# A nanobody against an endonuclease domain-containing protein

The target was an endonuclease domain-containing protein from Candidatus Binatus sp., possibly a single domain of it.

Target sequence: MPSSESSHETARKLRRQQTAAEQILWRHLRGRRICNAKFRRQFPIGPYFTDFCSIERRVIVELDGSQHADHSGDDEVRTSYLISRGYLVLRFWNDQVLKSADAVLAGIEKVLSLDSSES

Starting nanobody, numbered sequentially along the chain: QVQLQESGGGLVEAGGSLRLSCLGSGLSSKNSVVGWFRQAPGKEREFVASIGSSGRIINYADSVKGRFTISRDNAKNTVYLQMSSLKPEDTAVYYCAGLDGGILFVWGQGTQVTVSS

In silico complex, binder last:
Amino acid sequence: MPSSESSHETARKLRRQQTAAEQILWRHLRGRRICNAKFRRQFPIGPYFTDFCSIERRVIVELDGSQHADHSGDDEVRTSYLISRGYLVLRFWNDQVLKSADAVLAGIEKVLSLDSSES
Amino acid sequence: QVQLQESGGGLVEAGGSLRLSCLGSGLSSKNSVVGWFRQAPGKEREFVASIGSSGRIINYADSVKGRFTISRDNAKNTVYLQMSSLKPEDTAVYYCAGLDGGILFVWGQGTQVTVSS
């Protein structure tokens, strides 16, 4: 019966996907490569550590483990806090980054361009 | 991709009231948090208010607390910002923006609020 072993293996798989997705996204965000915005990894804002944050542009990019996971009120509390500090928060699933990195990056570019371009 | 449309702005005398609306299909999602932001010419974007998906988690900037009330009607996919006791310093373009359950969220063209003294 694979159920007990598969739950441990499922957790390990999600952690590896998180790490891989973070590495892919950072490769494209680092060095002001997108809209000349400086991003920092694991940046603290209040009681939270954000995955990627551009302080000057007030944009946060968050990666999340699974589309099928139930989003709790804790996610809303976190997001509400970050927004109240003036940040726009973009959240992507890890598998979106793994499967469609170009679309994720285009979305980030669009938000960063809102301050400097016509609609 | 969710698109938001702001409306309800206009010219109003100081002390007056306006209600802004933010309409969009993504506003009814379980984990949507919608915020109002504003930007006056030559100034940085400023947070105004935010509301969680159930309407329970609400935040206001100190500059508007007690004067503005944010609410939502999920059946109509609409978030409202009721503004009262308006001041000339509230003059700005107001935008709604939000997070839609982990999908990129965008704001519309904004709605101008002008408060005359």

Every structure and outcome here was computed, and none was measured.

## G52Y and G102S

The first design combined G52Y in CDR2 with G102S in CDR3, and predicted affinity fell far below that of the starting nanobody, the first incumbent. The glycines had only grazed the target's E76 and R91, respectively, and the variant could not be placed reliably. A tyrosine may have crowded the E76 helix, or CDR3 may have needed glycine's flexibility.

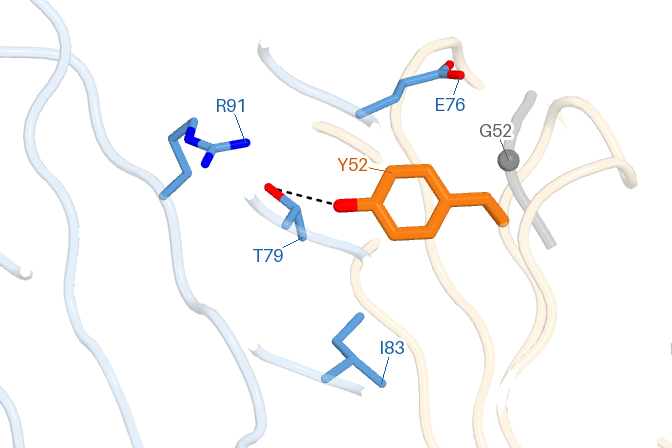
G52Y near target E76, T79, I83 and R91, with the old side chain gray, the new one orange and target residues blue. The close-ups each come from a single predicted structure, whose polar contacts are dashed; the text follows the consensus of the predictions, so the two can differ.

## S53R, G101F and G102D

With S53R in CDR2 and G101F and G102D in CDR3, the design was modelled as worse than the incumbent. R53 kept a backbone hydrogen bond to target E76 but lacked the one made by serine's hydroxyl. F101 settled against target D64, R91 and W93, and D102 brushed Q96. Meanwhile, the binder's I103 lost its backbone pairing with R91. The added aromatic contact apparently did not repay the lost hydrogen bonds.

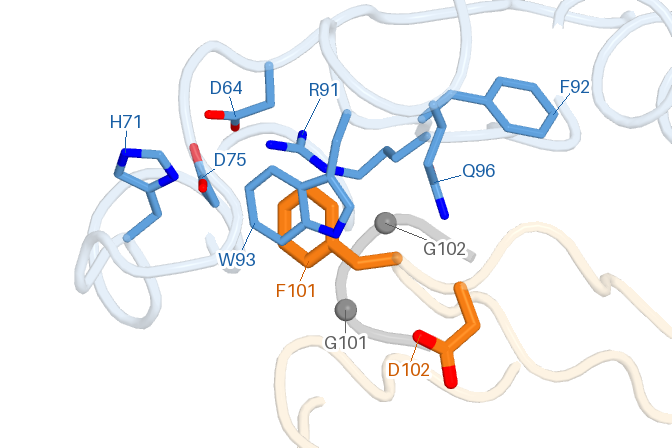
G101F and G102D with target D64, R91, W93 and Q96.

## D100G and I103G

Two CDR3 swaps, D100G and I103G, moved predicted binding upward, and the design became the incumbent. D100 had held no lasting contact, and G100 only skimmed target R91. G103 kept isoleucine's backbone hydrogen bond to R91, a bond that needs no side chain. The binder's N31 lost its contact with target H71. The contacts did not explain the gain, though a more pliable loop may have fitted the R91 strand with less strain.

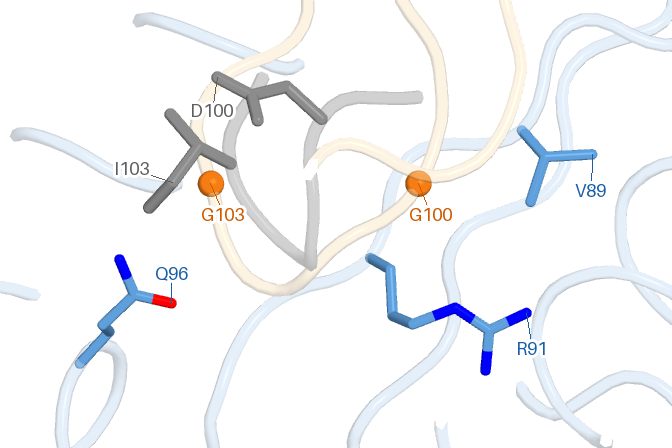
I103G and D100G with target V89, R91 and Q96.

## G101Q and G103H

In this binder, the CDR3 swaps G101Q and G103H reduced predicted binding. Both glycines had lain by target R91, G103 bonding to its backbone, but neither replacement held a contact. The pose shifted: the binder's L104 reached target L90, while framework residues F37 and R45 left L88. A change in the loop thus seemed able to disturb framework packing.

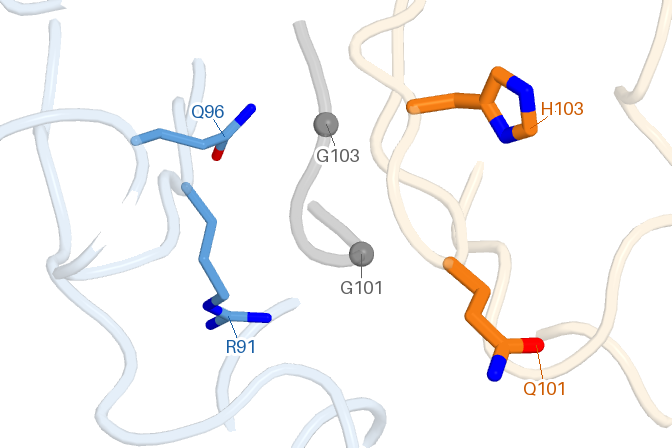
G103H and G101Q with target R91 and Q96.

## S32D, S53G and I57A

S32D in CDR1, with S53G and I57A in CDR2, gave a looser predicted binder than the incumbent. D32 lost serine's light contact with target E76, and G53 kept only its backbone bond to that residue. A57 still met E76 and V77. New hydrogen bonds formed, from the binder's A57 and S50 to target S80 and from S54 to E76. They may have been outweighed by the smaller hydrophobic side chain at 57, or by an aspartate placed near acidic E76.

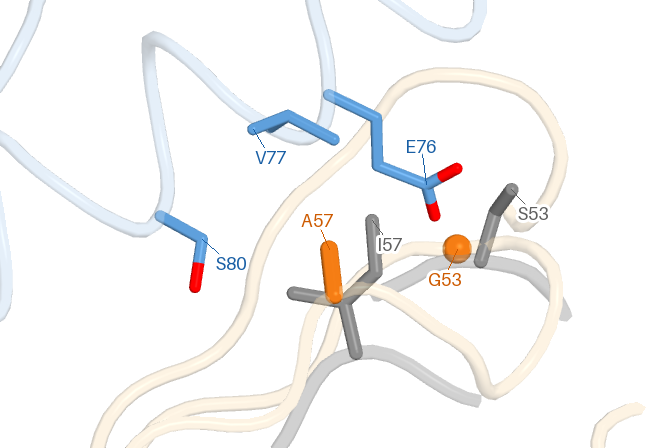
I57A and S53G with target E76, V77 and S80.

## S32N, G100D and G103Y

The next design carried S32N in CDR1 and G100D and G103Y in CDR3, and its predicted affinity went down. N32 grazed target E76 as serine had, and D100 found no partner. Y103 kept the backbone bond to R91 and leaned on W93. The binder's F105 gained target V89, but I57 lost E76. These changes offered no clear explanation, although giving up both glycines may have constrained the loop.

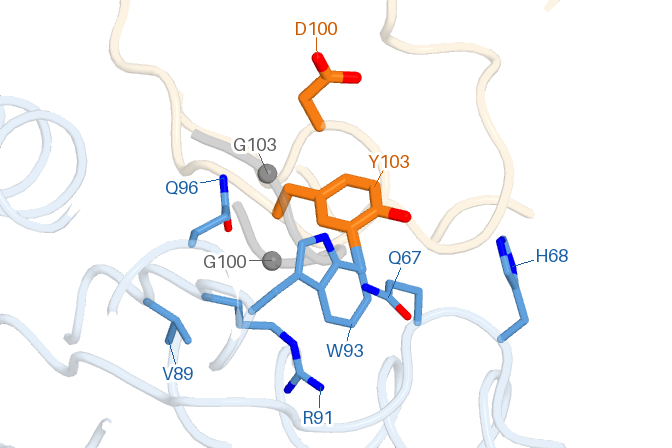
G103Y and G100D with target V89, R91, W93 and Q96.

## V33F and L99D

V33F in CDR1 and L99D in CDR3 were computed to be far worse than the incumbent. V33 had rested against target E76, T79 and I83, and L99 against I83. The variant had no dependable pose. Phenylalanine may have been too large for the space by this helix, or aspartate too costly to bury beside I83.

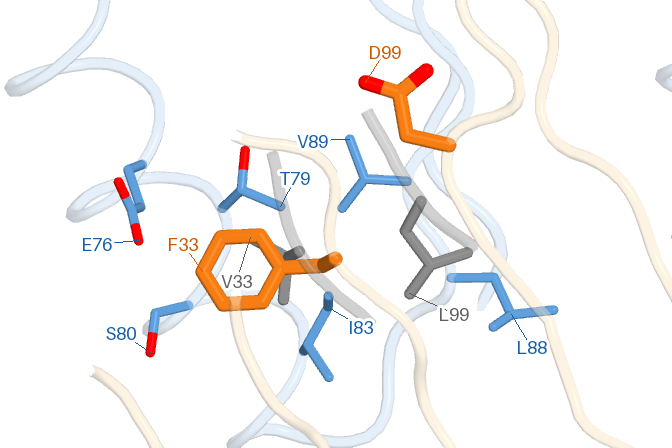
V33F and L99D with target E76, T79, S80 and I83.

## S29I, R56K and L99E

For S29I in CDR1, R56K in CDR2 and L99E in CDR3, the predicted trend in binding was upward, and all three were carried forward. Positions 29 and 56 had no stable target contact before or after. Position 99 changed partners: leucine had touched target I83, whereas glutamate lay along R91, formed a salt bridge with it and hydrogen-bonded to its backbone. Longer than aspartate, glutamate has more reach toward an arginine. This pairing was the likeliest source of the gain, though the swap was not tested alone.

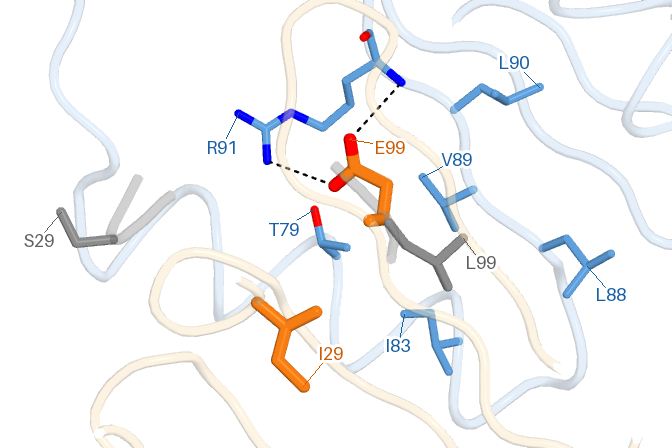
L99E and S29I with target I83, V89, L90 and R91.

## G100D and G103I

Restoring the original CDR3 residues through G100D and G103I greatly reduced predicted binding. G100 had brushed target H71, and G103 had paired with the R91 backbone; neither replacement kept a contact. I103 had made that bond in the starting nanobody, so its fit evidently depended on its surroundings, which now included E99.

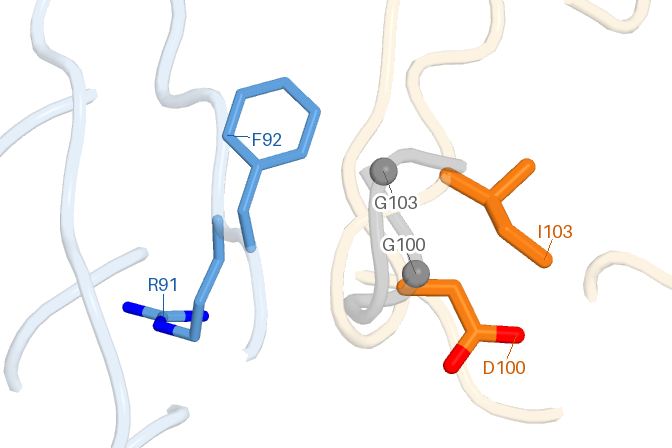
G103I and G100D with target R91 and F92.

## E99Q and G103I

E99Q and G103I, both in CDR3, were expected to make the binder much looser than the incumbent. Q99 still lay against target R91 but lost the salt bridge and the hydrogen bond. I103 again made no lasting contact, and the binder's G102 lost its bonds to R91 and Q96. Removing the charge plausibly hurt, but G103I had also appeared in the preceding design, so the blame could not be divided.

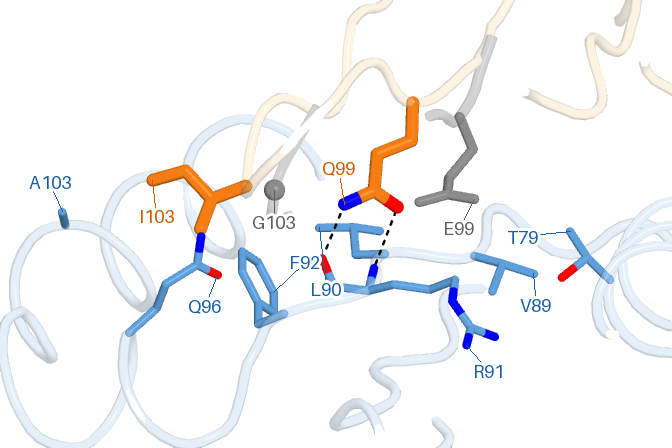
E99Q and G103I with target L90, R91, F92 and Q96.

## G100S and F105M

With the CDR3 swaps G100S and F105M, predicted affinity dropped steeply. S100 lost glycine's slight contact with target H71. F105 had covered a hydrophobic patch of target L88, L90 and V111, which M105 did not engage. A flexible methionine was probably a poor substitute for a broad, rigid ring.

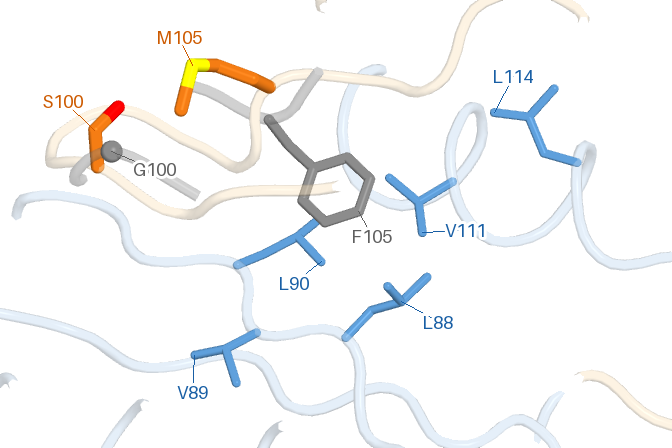
F105M and G100S with target L88, L90, V111 and L114.

## S54A and I57V

The CDR2 pair S54A and I57V was modelled as much worse than the incumbent. A54 lost serine's faint contact with target E76. I57 had sat against E76 and V77, but the shorter valine only grazed S80. In CDR3, G102 and G103 lost their backbone bonds to target R91, and G102 exchanged Q96 for W93. Small changes at the helix may have altered how the whole binder sat.

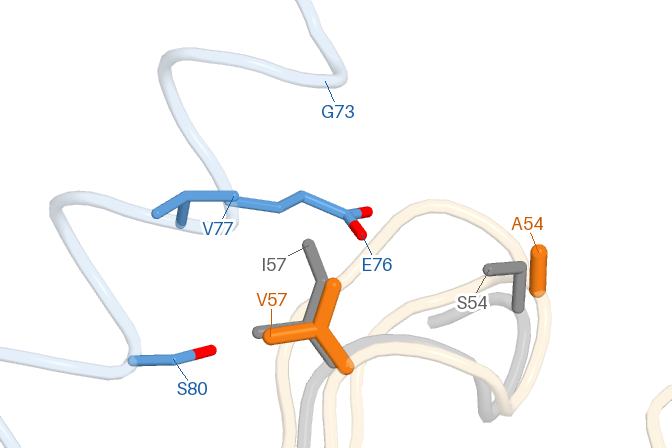
I57V and S54A with target E76, V77 and S80.

## S32L and S54R

S32L in CDR1 and S54R in CDR2 sent predicted binding upward, and this design became the incumbent. Position 32 stayed clear of the target, R54 brushed target E76 much as serine had, and the binder's V33 lost T79. No new contact accounted for the gain. Arginine may have offered a general attraction to the acidic stretch from D74 to E76.

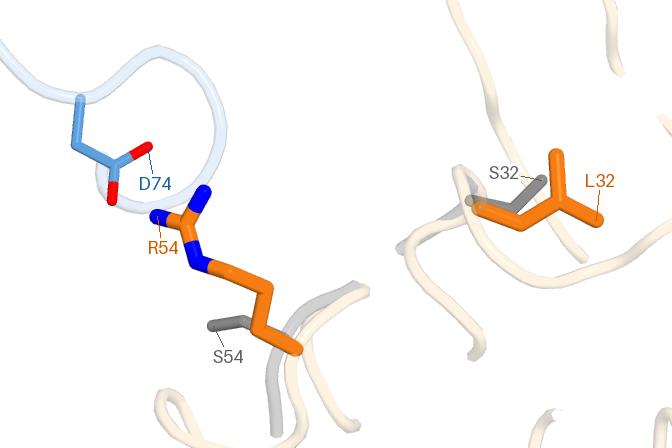
S54R and S32L with target D74.

## G52L and S53A

In CDR2, G52L and S53A sharply reduced predicted binding. L52 pressed against target E76 and S80, where glycine had merely skimmed E76, and the binder's N59 gained a hydrogen bond to S80. However, A53 lost both the backbone and side-chain bonds to E76, and I57 slipped off that residue. Bulk at 52 may have pushed the loop from its hydrogen-bonding position.

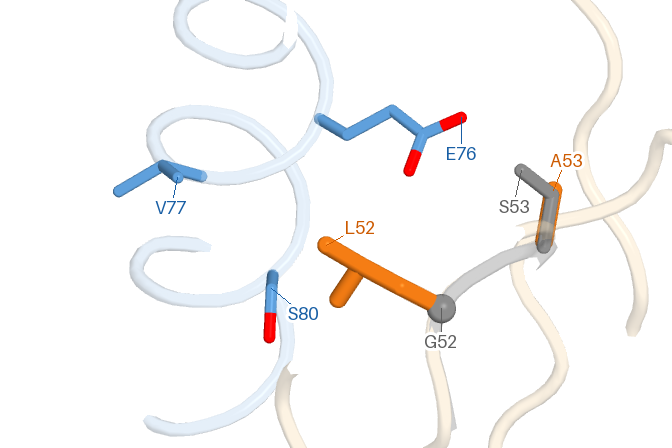
G52L and S53A with target E76, V77 and S80.

## S28D and G103Y

S28D in CDR1 and G103Y in CDR3 produced a far looser predicted binder than the incumbent. Position 28 remained out of contact. Y103 retained the backbone bond to target R91 and added contacts with F92 and Q96, so the contacts left the loss unexplained. Loop strain or the added negative charge could have contributed.

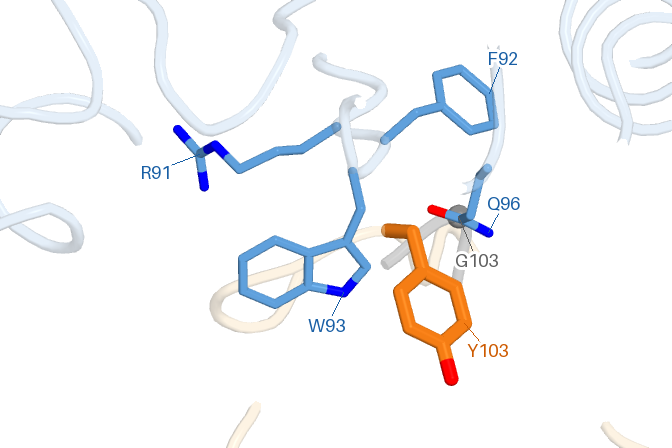
G103Y with target R91, F92, W93 and Q96.

## S53N, N59Q and E99K

Combining S53N and N59Q in CDR2 with E99K in CDR3 drove predicted affinity far down. S53 had bonded to target E76, N59 had touched S84, and E99 had paired with R91. The variant yielded no trustworthy pose. A lysine facing R91 would turn attraction into repulsion, a plausible cause among three simultaneous changes.

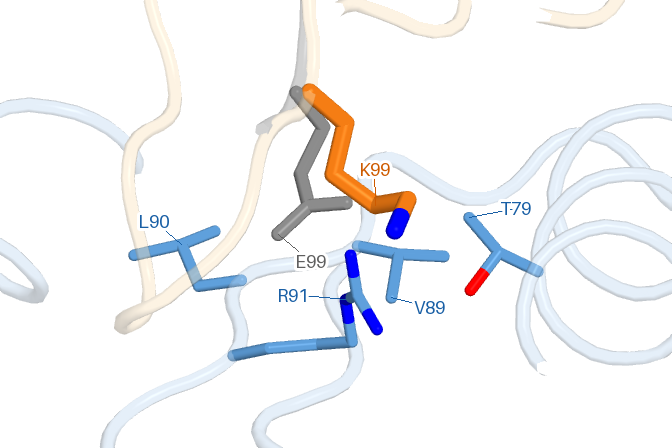
E99K, laid onto the earlier design's pose, with target T79, V89, L90 and R91.

## G100A and G101L

The CDR3 swaps G100A and G101L were computed to be far worse than the incumbent. A100 grazed target R91 as glycine had, while L101 made fuller contact with R91 and W93. The binder's V33 regained T79, but E99 lost its hydrogen bond to the R91 backbone. As with F101 earlier, a larger side chain here came with a lost bond to R91, suggesting a distorted loop.

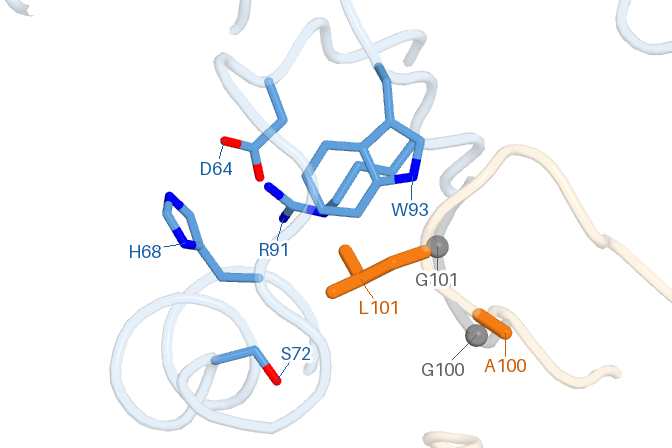
G101L and G100A with target D64, H68, R91 and W93.

## R54N, G103A and F105Y

With R54N in CDR2 and G103A and F105Y in CDR3, predicted binding headed steeply downward. N54 lost arginine's light contact with target E76. A103 kept its backbone bond to R91, but Y105 left the patch of L88, L90 and V111, perhaps because its hydroxyl was hard to bury. The binder's E99 and G102 also lost hydrogen bonds to R91 and Q96, respectively.

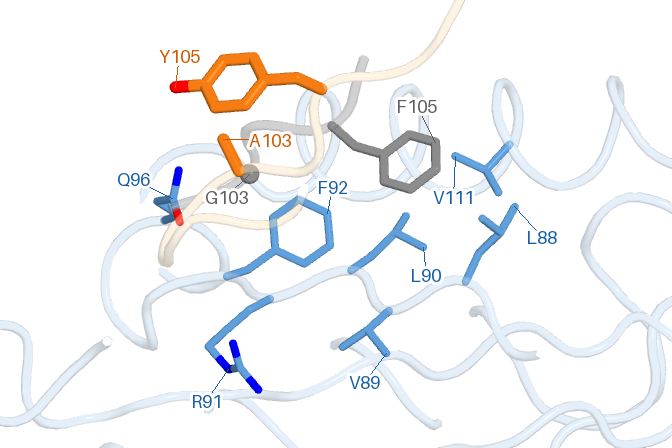
F105Y and G103A with target L88, L90, R91 and V111.

## E99L and G103R

In this binder, the CDR3 swaps E99L and G103R greatly reduced predicted binding. L99 nestled against target T79, I83 and V89, and the binder's V33 regained T79, but glutamate's bonds to R91 were gone. R103 lost the backbone pairing and only brushed R91, a residue of like charge. Hydrophobic contact apparently could not replace these polar links.

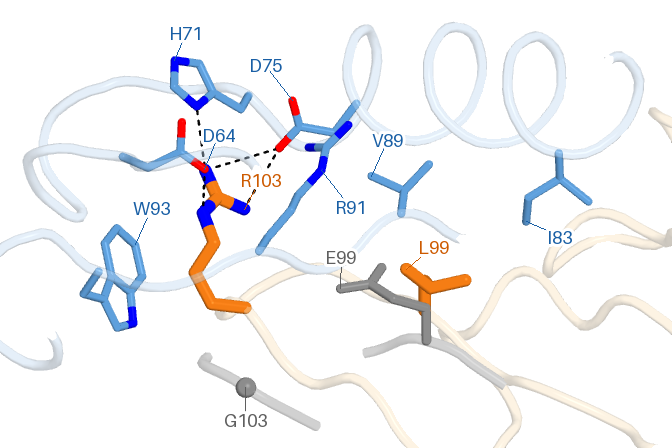
E99L and G103R with target I83, V89, R91 and W93.

## The resulting nanobody

The best design was the one that introduced S32L and S54R, retaining D100G, I103G, S29I, R56K and L99E. It was predicted to bind far better than the starting nanobody, with a confidently modelled interface.

Final sequence: QVQLQESGGGLVEAGGSLRLSCLGSGLSIKNLVVGWFRQAPGKEREFVASIGSRGKIINYADSVKGRFTISRDNAKNTVYLQMSSLKPEDTAVYYCAGEGGGGLFVWGQGTQVTVSS

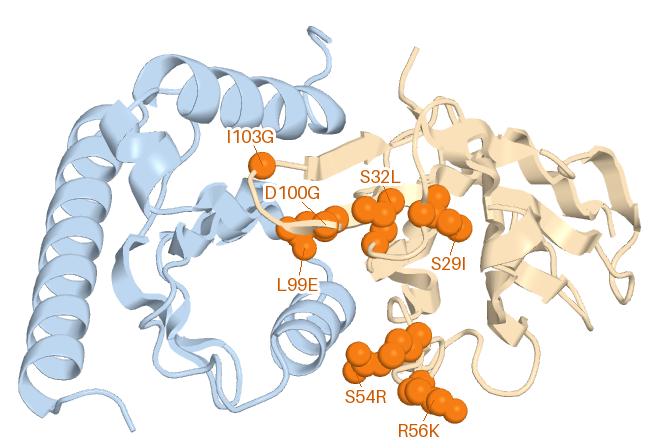
The final complex, with the target pale blue, the binder pale orange and side chains that differ from the start as orange spheres.

## What the predictions favor

At the target's R91 strand, the predictions favored glutamate at binder position 99 followed by glycines from 100 to 103. Glutamate supplied the opposite charge, while G102 and G103 bonded through their backbones. Every design that replaced one of these glycines fared worse, even when it added contacts, although swaps were always tested in combination.

At the target's E76 helix, they favored a compact V33, glycine at 52, serine at 53 for hydrogen bonding, and isoleucine at 57 against V77. Arginine at 54 and leucine at 32 helped as a pair, for uncertain reasons.

The hydrophobic patch of target L88, L90 and V111 was best served by phenylalanine at 105. The unaltered framework completed the modelled interface: F37 and F47 covered target I83, W107 met K110 and L114, and E44 and R45 formed salt bridges with R58 and D115, respectively.

The predictions argued against bulk at 33, 52 or in the glycine run, shortening 57, methionine or tyrosine at 105, and losing or reversing the charge at 99.